The target is a C-methyltransferase domain-containing protein from the Cyanobacteriota/Melainabacteria group.

Target sequence: MIKGIKMQYFEEFLKKINFEKQLKKMAKVYKNKKILIYGAGSFYEVLHSNYDLSCLNIIGISDKNKTAGNVQTLYGYPAIKPGDIKKINPDVILVGLPDPIYLIEALKIDYSGIKIAPLVNKDRIEFLREILKI

Starting minibinder sequence: SLARKRLGMKIMLDAMIKMAEGLRKEGDLRAYRKVVEYAKEYEKADDGKEVGPLFFGYVRHSENRVRLFREALLSVLKENGVEPKEFISLMA

Co-folded model of the target and the binder:
Amino acid sequence: MIKGIKMQYFEEFLKKINFEKQLKKMAKVYKNKKILIYGAGSFYEVLHSNYDLSCLNIIGISDKNKTAGNVQTLYGYPAIKPGDIKKINPDVILVGLPDPIYLIEALKIDYSGIKIAPLVNKDRIEFLREILKI
Amino acid sequence: SLARKRLGMKIMLDAMIKMAEGLRKEGDLRAYRKVVEYAKEYEKADDGKEVGPLFFGYVRHSENRVRLFREALLSVLKENGVEPKEFISLMA
Repeated sequence: MIKGIKMQYFEEFLKKINFEKQLKKMAKVYKNKKILIYGAGSFYEVLHSNYDLSCLNIIGISDKNKTAGNVQTLYGYPAIKPGDIKKINPDVILVGLPDPIYLIEALKIDYSGIKIAPLVNKDRIEFLREILKI
Repeated sequence: SLARKRLGMKIMLDAMIKMAEGLRKEGDLRAYRKVVEYAKEYEKADDGKEVGPLFFGYVRHSENRVRLFREALLSVLKENGVEPKEFISLMA
């Protein structure tokens, strides 16, 4: 029950930010780029289940906990241990969290030289409305 | 129009700077330096629509940072004679 409410919230969040439009833009920005997804929790599960990511060249997926062991695939992608990310040498790591700032900052330290970016971007107008309480 | 875009960018930048000064006055030097860094990145943007998602997340994670940014933004809006709803329109 609590899990289902969380899934519905993530579905509504992704619709509100128009992730479909963001996905089309990312496909252009990262055309022919090797993409590694970092962060494979319940938010990414909802995103993966509701959107067709085949337009992105996702070469693997990594997660501190879920790919630390001897797991070969996750969500249909090669499971990459965090320690192997530099060997894989992706062009960009996309962080699969709804609020990724602290993980992005940590990954920049661990994987200097690799571009780190969010998989989703919150609408700046919605943020400003929340701040101004309007 | 270009004038509206520039006004929105000016208000955002000035609000970030005022927030940073508030953080410094309260002794939060780590947050002060981070917001200054975000302000520099914002100033380099080629339009007023690029406020990095990292700045939004950084503010949202602390009630004190939310308070200081809100206060700074409202102050700058008043200084410029811009109502909050009008500012939303400038940033759209």

All structures and outcomes here are computed predictions, and none has been measured in the laboratory.

The mutation G57D is predicted to be neutral, so the starting design is retained. Binder Gly57, in helix 3, only grazes target Asp99 and Ile101. The aspartate rests on Ile101 and forms a salt bridge with target Lys122, but it also approaches the negative Asp99, and binder Arg65 loses its hydrogen bond to target Tyr102. The gains and costs may cancel.

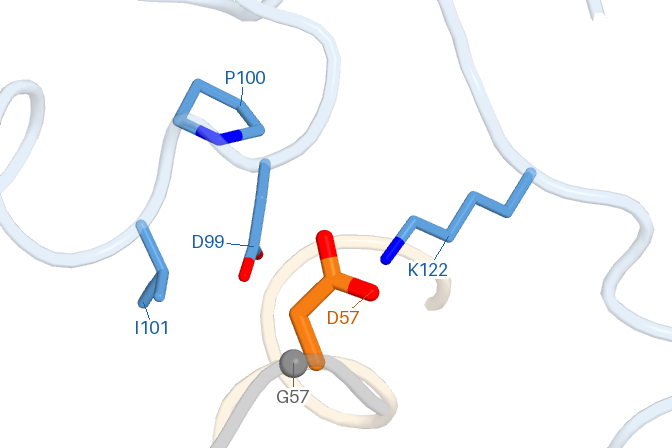
G57D with target Asp99, Pro100, Ile101 and Lys122, showing the old residue in gray, the new one in orange and the target's in blue. In every panel, a dashed line is a polar contact in that particular model; some don't hold up in repeat predictions, and the text doesn't count them.

L74I leaves predicted affinity about the same and is not kept. In helix 4, binder Leu74 lies against target Leu132, which the isoleucine hardly reaches. Loosening this one hydrophobic contact appears to cost little.

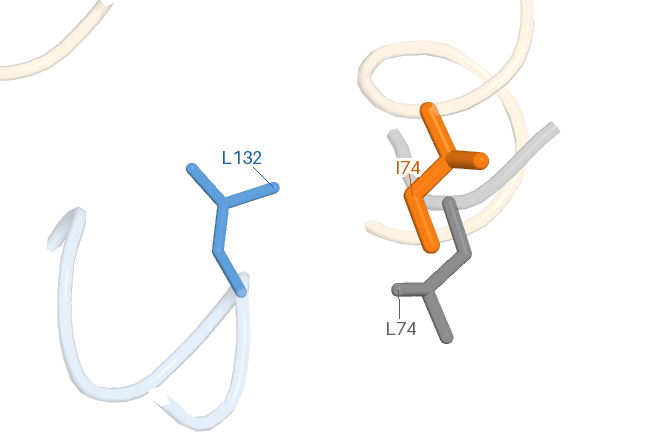
L74I beside target Leu132.

With H61M, predicted affinity decreases. Binder His61, in helix 3, hydrogen-bonds to target Asp99 and packs against both Asp99 and Tyr102. The variant cannot be placed reliably on the target, so its contacts are unknown. Methionine cannot donate a side-chain hydrogen bond to a carboxylate, which is a plausible cause.

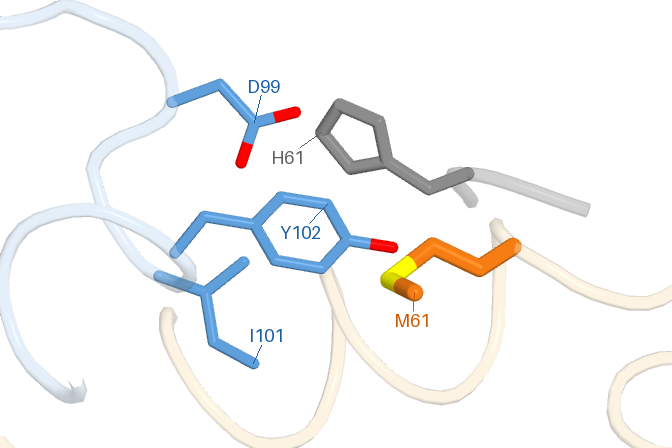
H61M with target Asp99, Ile101 and Tyr102.

The variant L54F/Y58F/R70E comes out behind in the prediction. In the starting binder, Leu54 and Tyr58 of helix 3 cover target Ile101, and Leu54 also meets target Ile104. Binder Arg70, in helix 4, hydrogen-bonds to the backbone of target Ile131. No dependable binding geometry emerges for the variant, and the effects of added bulk, a lost hydroxyl and a reversed charge cannot be separated.

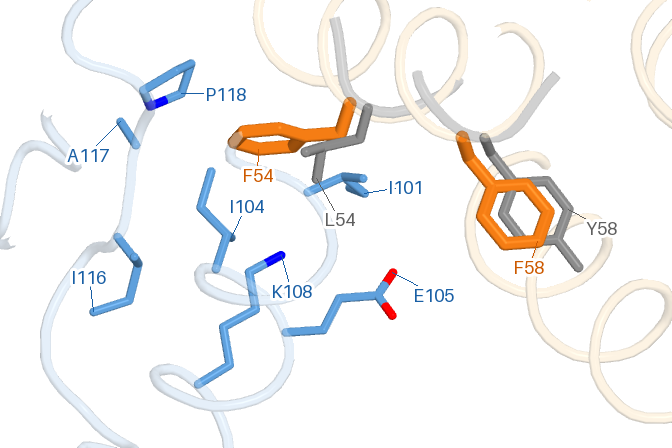
L54F and Y58F near target residues including Ile101, Ile104 and Pro118.

K49E makes no appreciable difference to predicted affinity and is set aside. Binder Lys49, in helix 3, lies along target Arg124, and glutamate turns this contact into a salt bridge. The hydrogen bond from binder Arg65 to target Tyr102 disappears, however, perhaps offsetting the better charge match.

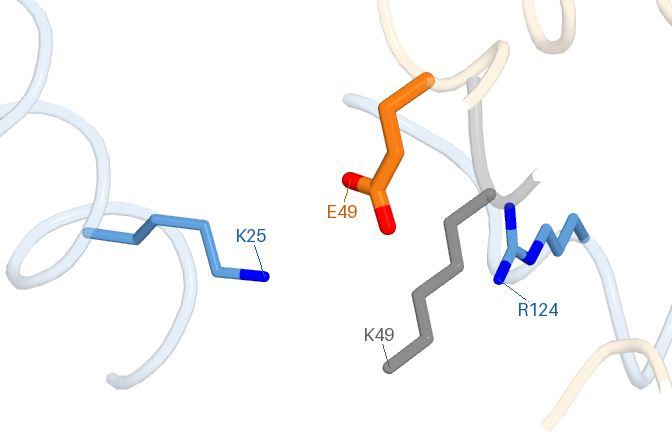
K49E with target Lys25 and Arg124, with the old binder superimposed on the new pose.

L77N is predicted to be neutral, and the starting sequence remains the best design so far. The shorter, polar asparagine gives up the contact that Leu77 of binder helix 4 makes with target Leu132, while binder Val66 gains one with target Ile131. The leucine contact seems either dispensable or readily compensated.

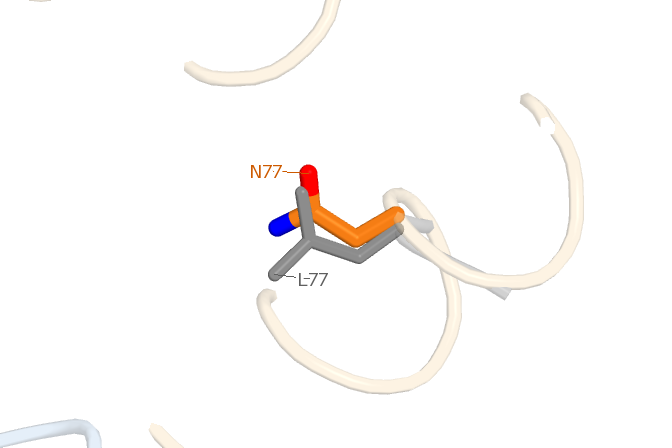
L77N, with no target residue near enough to be drawn.

Predicted affinity increases with M19A/E63A/K85E, which becomes the best design so far. Binder positions 19 (helix 1) and 63 (helix 4) have no consistent target contact before or after. In helix 5, Lys85 only brushes target Ile134, whereas Glu85 packs against it and forms a salt bridge with target Arg129. This charge pair is the most visible explanation, although none of the three mutations is tested alone.

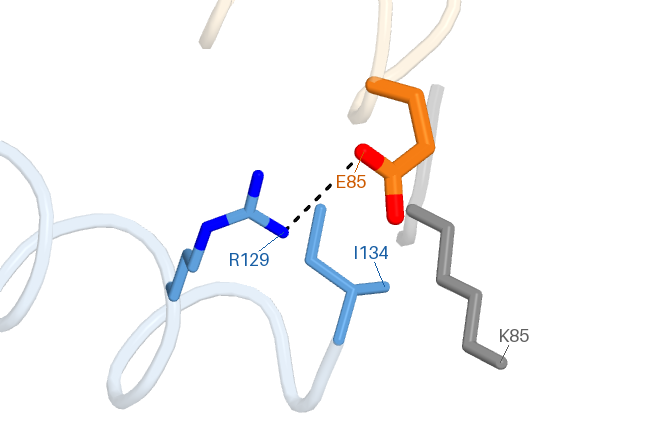
K85E with target Arg129 and Ile134.

On this background, R70A comes out level in the prediction and is not adopted. Binder Arg70 leans on target Ile131 and Lys133, bringing two positive charges together. Alanine retains only a marginal contact with Ile131, so relief from repulsion may balance the lost packing.

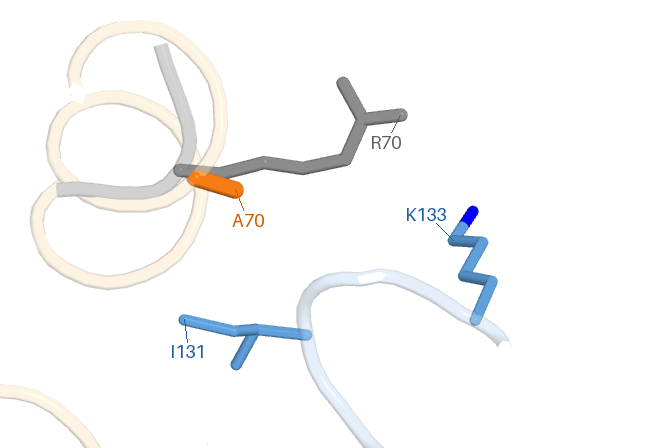
R70A with target Ile131 and Lys133.

L54M/R60K/L73E is predicted to weaken binding. Binder Met54 keeps the leucine's contacts with target Ile101 and Ile104 but loses Pro118. Binder Arg60, in helix 3, sits near the positive target Lys122, while its replacement meets target Phe127 and pairs with Glu130. In helix 4, Glu73 still touches target Leu132, now setting a carboxylate against a hydrophobic side chain. Binder Phe56 and Phe69 also lose contact with target Leu128. Poorer hydrophobic packing may outweigh the new salt bridge, but no single mutation can be blamed.

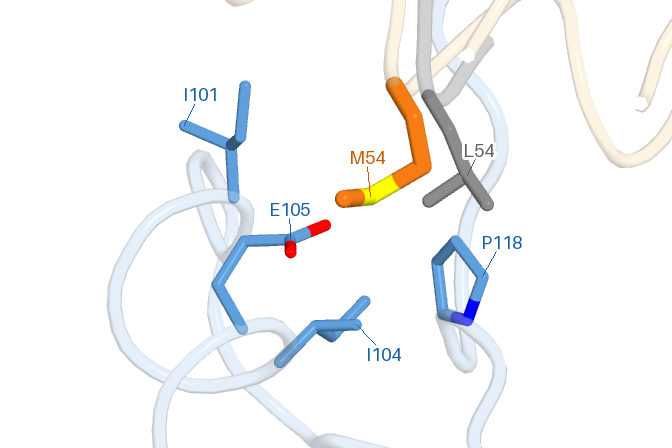
L54M with target Ile101, Ile104, Glu105 and Pro118.

V66I is predicted to be beneficial and is carried forward. Both side chains, in binder helix 4, rest on target Ile131, and the extra carbon of isoleucine may fill this hydrophobic contact more fully. Elsewhere, binder Pro84 reaches target Ile134, while packing of binder His61 against Asp99 and of Phe69 against Phe127 is lost, so the contacts alone do not settle the cause.

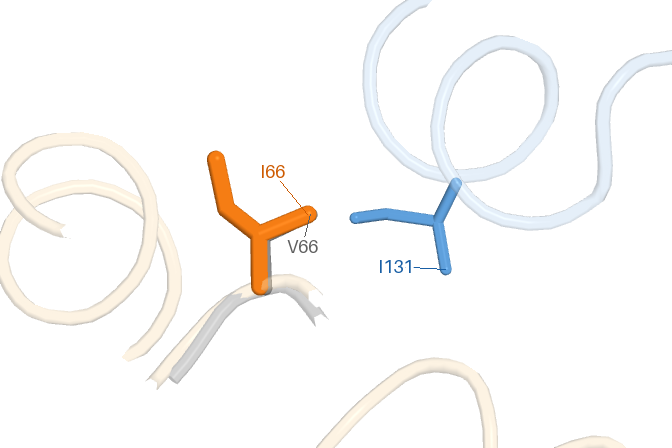
V66I beside target Ile131.

With E37K, predicted affinity is much lower. Binder Glu37, in helix 2, has only a glancing contact with target Lys108. The lysine forms a salt bridge with target Glu105, but binder Lys34 stops packing against that residue, and binder Leu54 and Pro84 lose target Pro118 and Ile134, respectively. The two binder lysines may compete for one carboxylate, though the contacts do not clearly explain so large a drop.

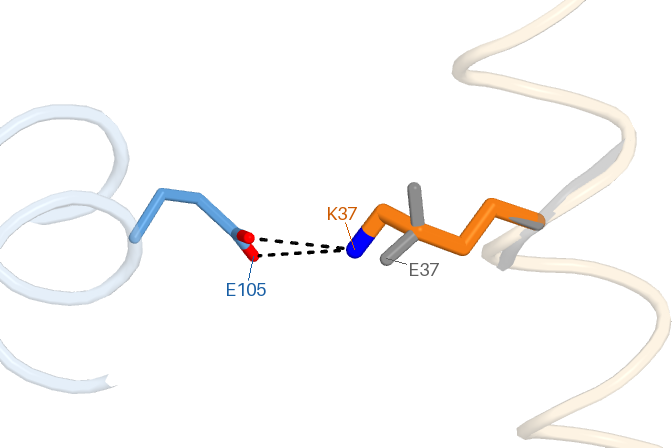
E37K with target Glu105, with the old binder superimposed on the new pose.

P53N comes out far ahead in the prediction and joins the best design so far. Binder Pro53, in helix 3, touches target Asn121 but has no polar side-chain group to offer it. Asparagine preserves the contact, adds a hydrogen bond to that loop residue and also meets target Arg124. Its amide probably suits this polar patch, and removing proline may also ease the helix backbone.

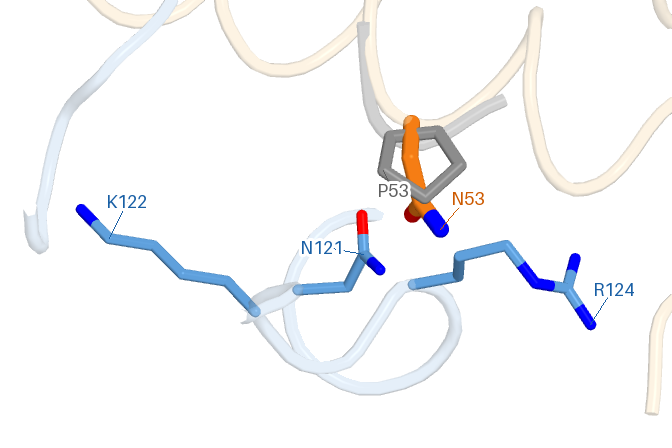
P53N with target Asn121, Lys122 and Arg124.

N53S/H61M/E85K is predicted to be strongly deleterious. Binder Ser53 scarcely reaches target Asn121, Met61 touches target Asp99 without hydrogen-bonding to it and leaves Tyr102, and Lys85 cannot pair with target Arg129. Three polar interactions vanish together. H61M is unfavorable alone in the starting design, but its share of this loss is unknown.

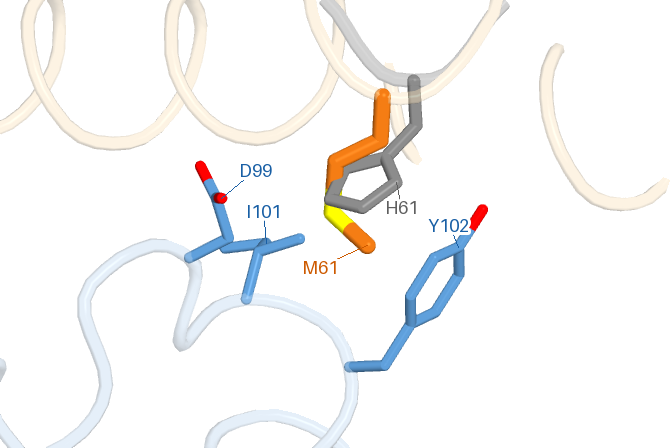
H61M from the triple variant, with target Asp99, Ile101 and Tyr102.

Predicted affinity decreases sharply with R60W. Binder Arg60 now packs against target Lys122 and Phe127, despite sharing the lysine's charge. The variant's placement is too uncertain to assign contacts. A broad, rigid indole may not fit where the flexible arginine does.

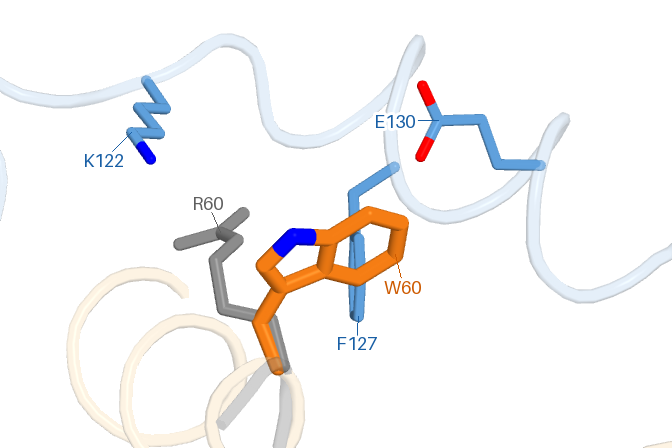
R60W with target Lys122, Phe127 and Glu130, with the variant superimposed on the earlier design's pose.

A92Q leaves predicted affinity essentially unchanged, and alanine is retained. At the binder's C-terminus, glutamine settles against target Ile125, which Ala92 only skims. The hydrogen bond between binder Asn53 and target Asn121 is lost, possibly cancelling any gain.

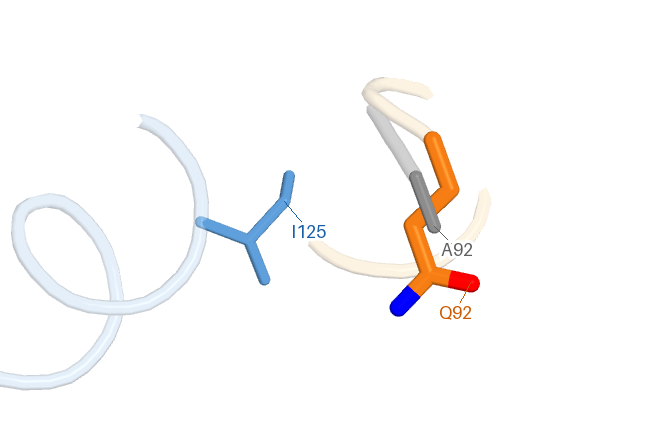
A92Q beside target Ile125.

The variant E50Q/F56I/Y58W, entirely within binder helix 3, comes out far behind in the prediction. Neutral Gln50 loses the salt bridge that Glu50 makes with target Lys115. Ile56 keeps target Arg124 and Phe127 but, unlike the larger phenylalanine, misses Leu128. Trp58 adds target Ile101 to the tyrosine's contact with Tyr102. Although some new polar contacts appear, binder Tyr38, Asn53 and His61 lose their hydrogen bonds to target Glu105, Asn121 and Asp99, respectively. This suggests a broad shift that cannot be assigned to one mutation.

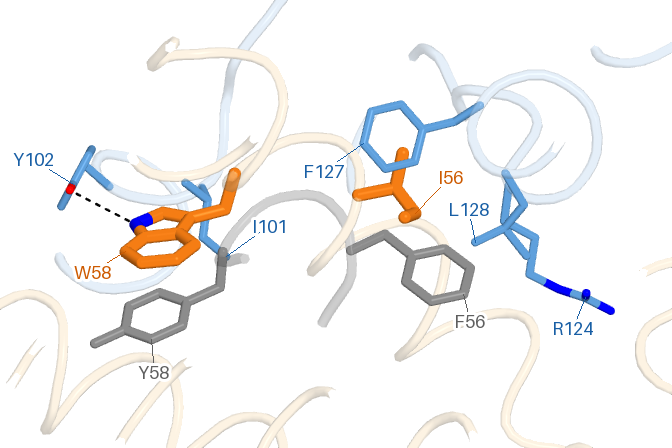
F56I and Y58W with target Ile101, Tyr102, Arg124, Phe127 and Leu128.

For N53D, predicted affinity is lower. Binder Asp53 still touches target Asn121, but loses the hydrogen bond to it and the contact with target Arg124, and no salt bridge forms with that arginine. Because aspartate and asparagine are nearly the same size, the result points to a preference for the neutral amide, which can donate a hydrogen bond.

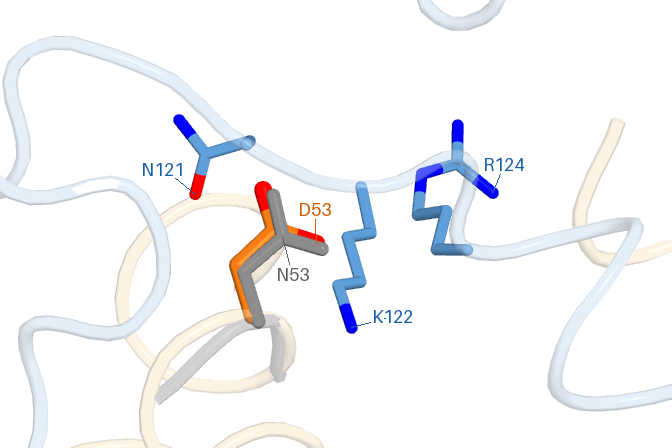
N53D with target Asn121, Lys122 and Arg124.

Y38F/H61R/E85K is predicted to weaken binding greatly. Phe38, in binder helix 2, lacks the hydroxyl needed to hydrogen-bond to target Glu105, and Lys85 gives up the salt bridge with target Arg129. Binder Arg61 replaces the histidine's hydrogen bond to target Asp99 with a salt bridge, but binder Tyr58 leaves target Tyr102, and binder Phe69 leaves target Leu128 and Ile131. The new charge pair apparently cannot offset these losses, though the individual effects remain unresolved.

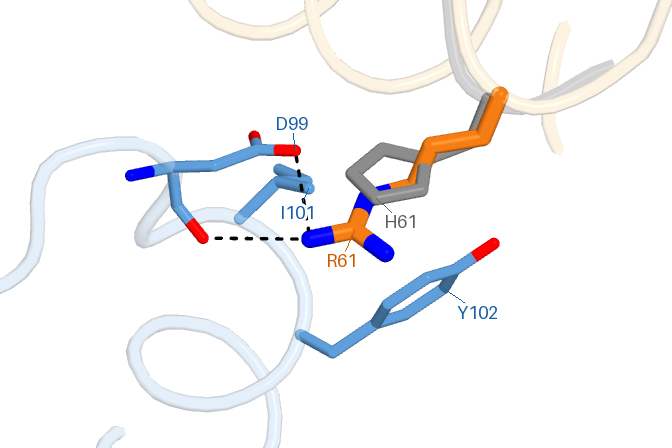
H61R with target Asp99, Ile101 and Tyr102.

The best design overall carries M19A/P53N/E63A/V66I/K85E. Its predicted affinity is much higher than that of the starting design, and its interface is modelled with confidence.

Final sequence: SLARKRLGMKIMLDAMIKAAEGLRKEGDLRAYRKVVEYAKEYEKADDGKEVGNLFFGYVRHSANRIRLFREALLSVLKENGVEPEEFISLMA

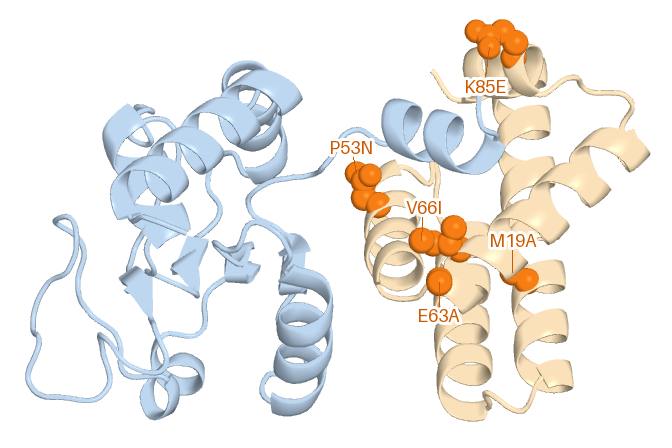
The final complex, with the target in pale blue, the binder in pale orange and side chains that differ from the start as orange spheres.

The predictions favor a binder that covers the target helix bearing Phe127, Leu128, Ile131 and Leu132 with hydrophobic side chains. Binder Phe56, Val59, Phe69, Leu73, Phe87, Ile88 and Met91 supply much of this surface, and isoleucine is preferred to valine at position 66. Binder Leu54 and Tyr58 cover a second patch, formed by target Ile101, Tyr102 and Pro118. Binder positions 49, 57, 70, 74, 77 and 92 tolerate the single substitutions tried, without benefit.

Around these patches, the predictions favor well-matched polar partners. The clearest evidence is for binder Asn53, whose amide meets target Asn121, and His61, which hydrogen-bonds to target Asp99. Combined variants also support, less directly, binder glutamates at 85 and 50 opposite target Arg129 and Lys115, and binder Tyr38, which shares target Glu105 with binder Lys34.

The predictions argue against aspartate at binder position 53, tryptophan in place of the flexible Arg60, methionine at 61 and lysine at 37. They also caution against pursuing salt bridges at the expense of existing contacts: new ones from binder positions 37, 49 and 57 each come with losses elsewhere, and none raises predicted affinity.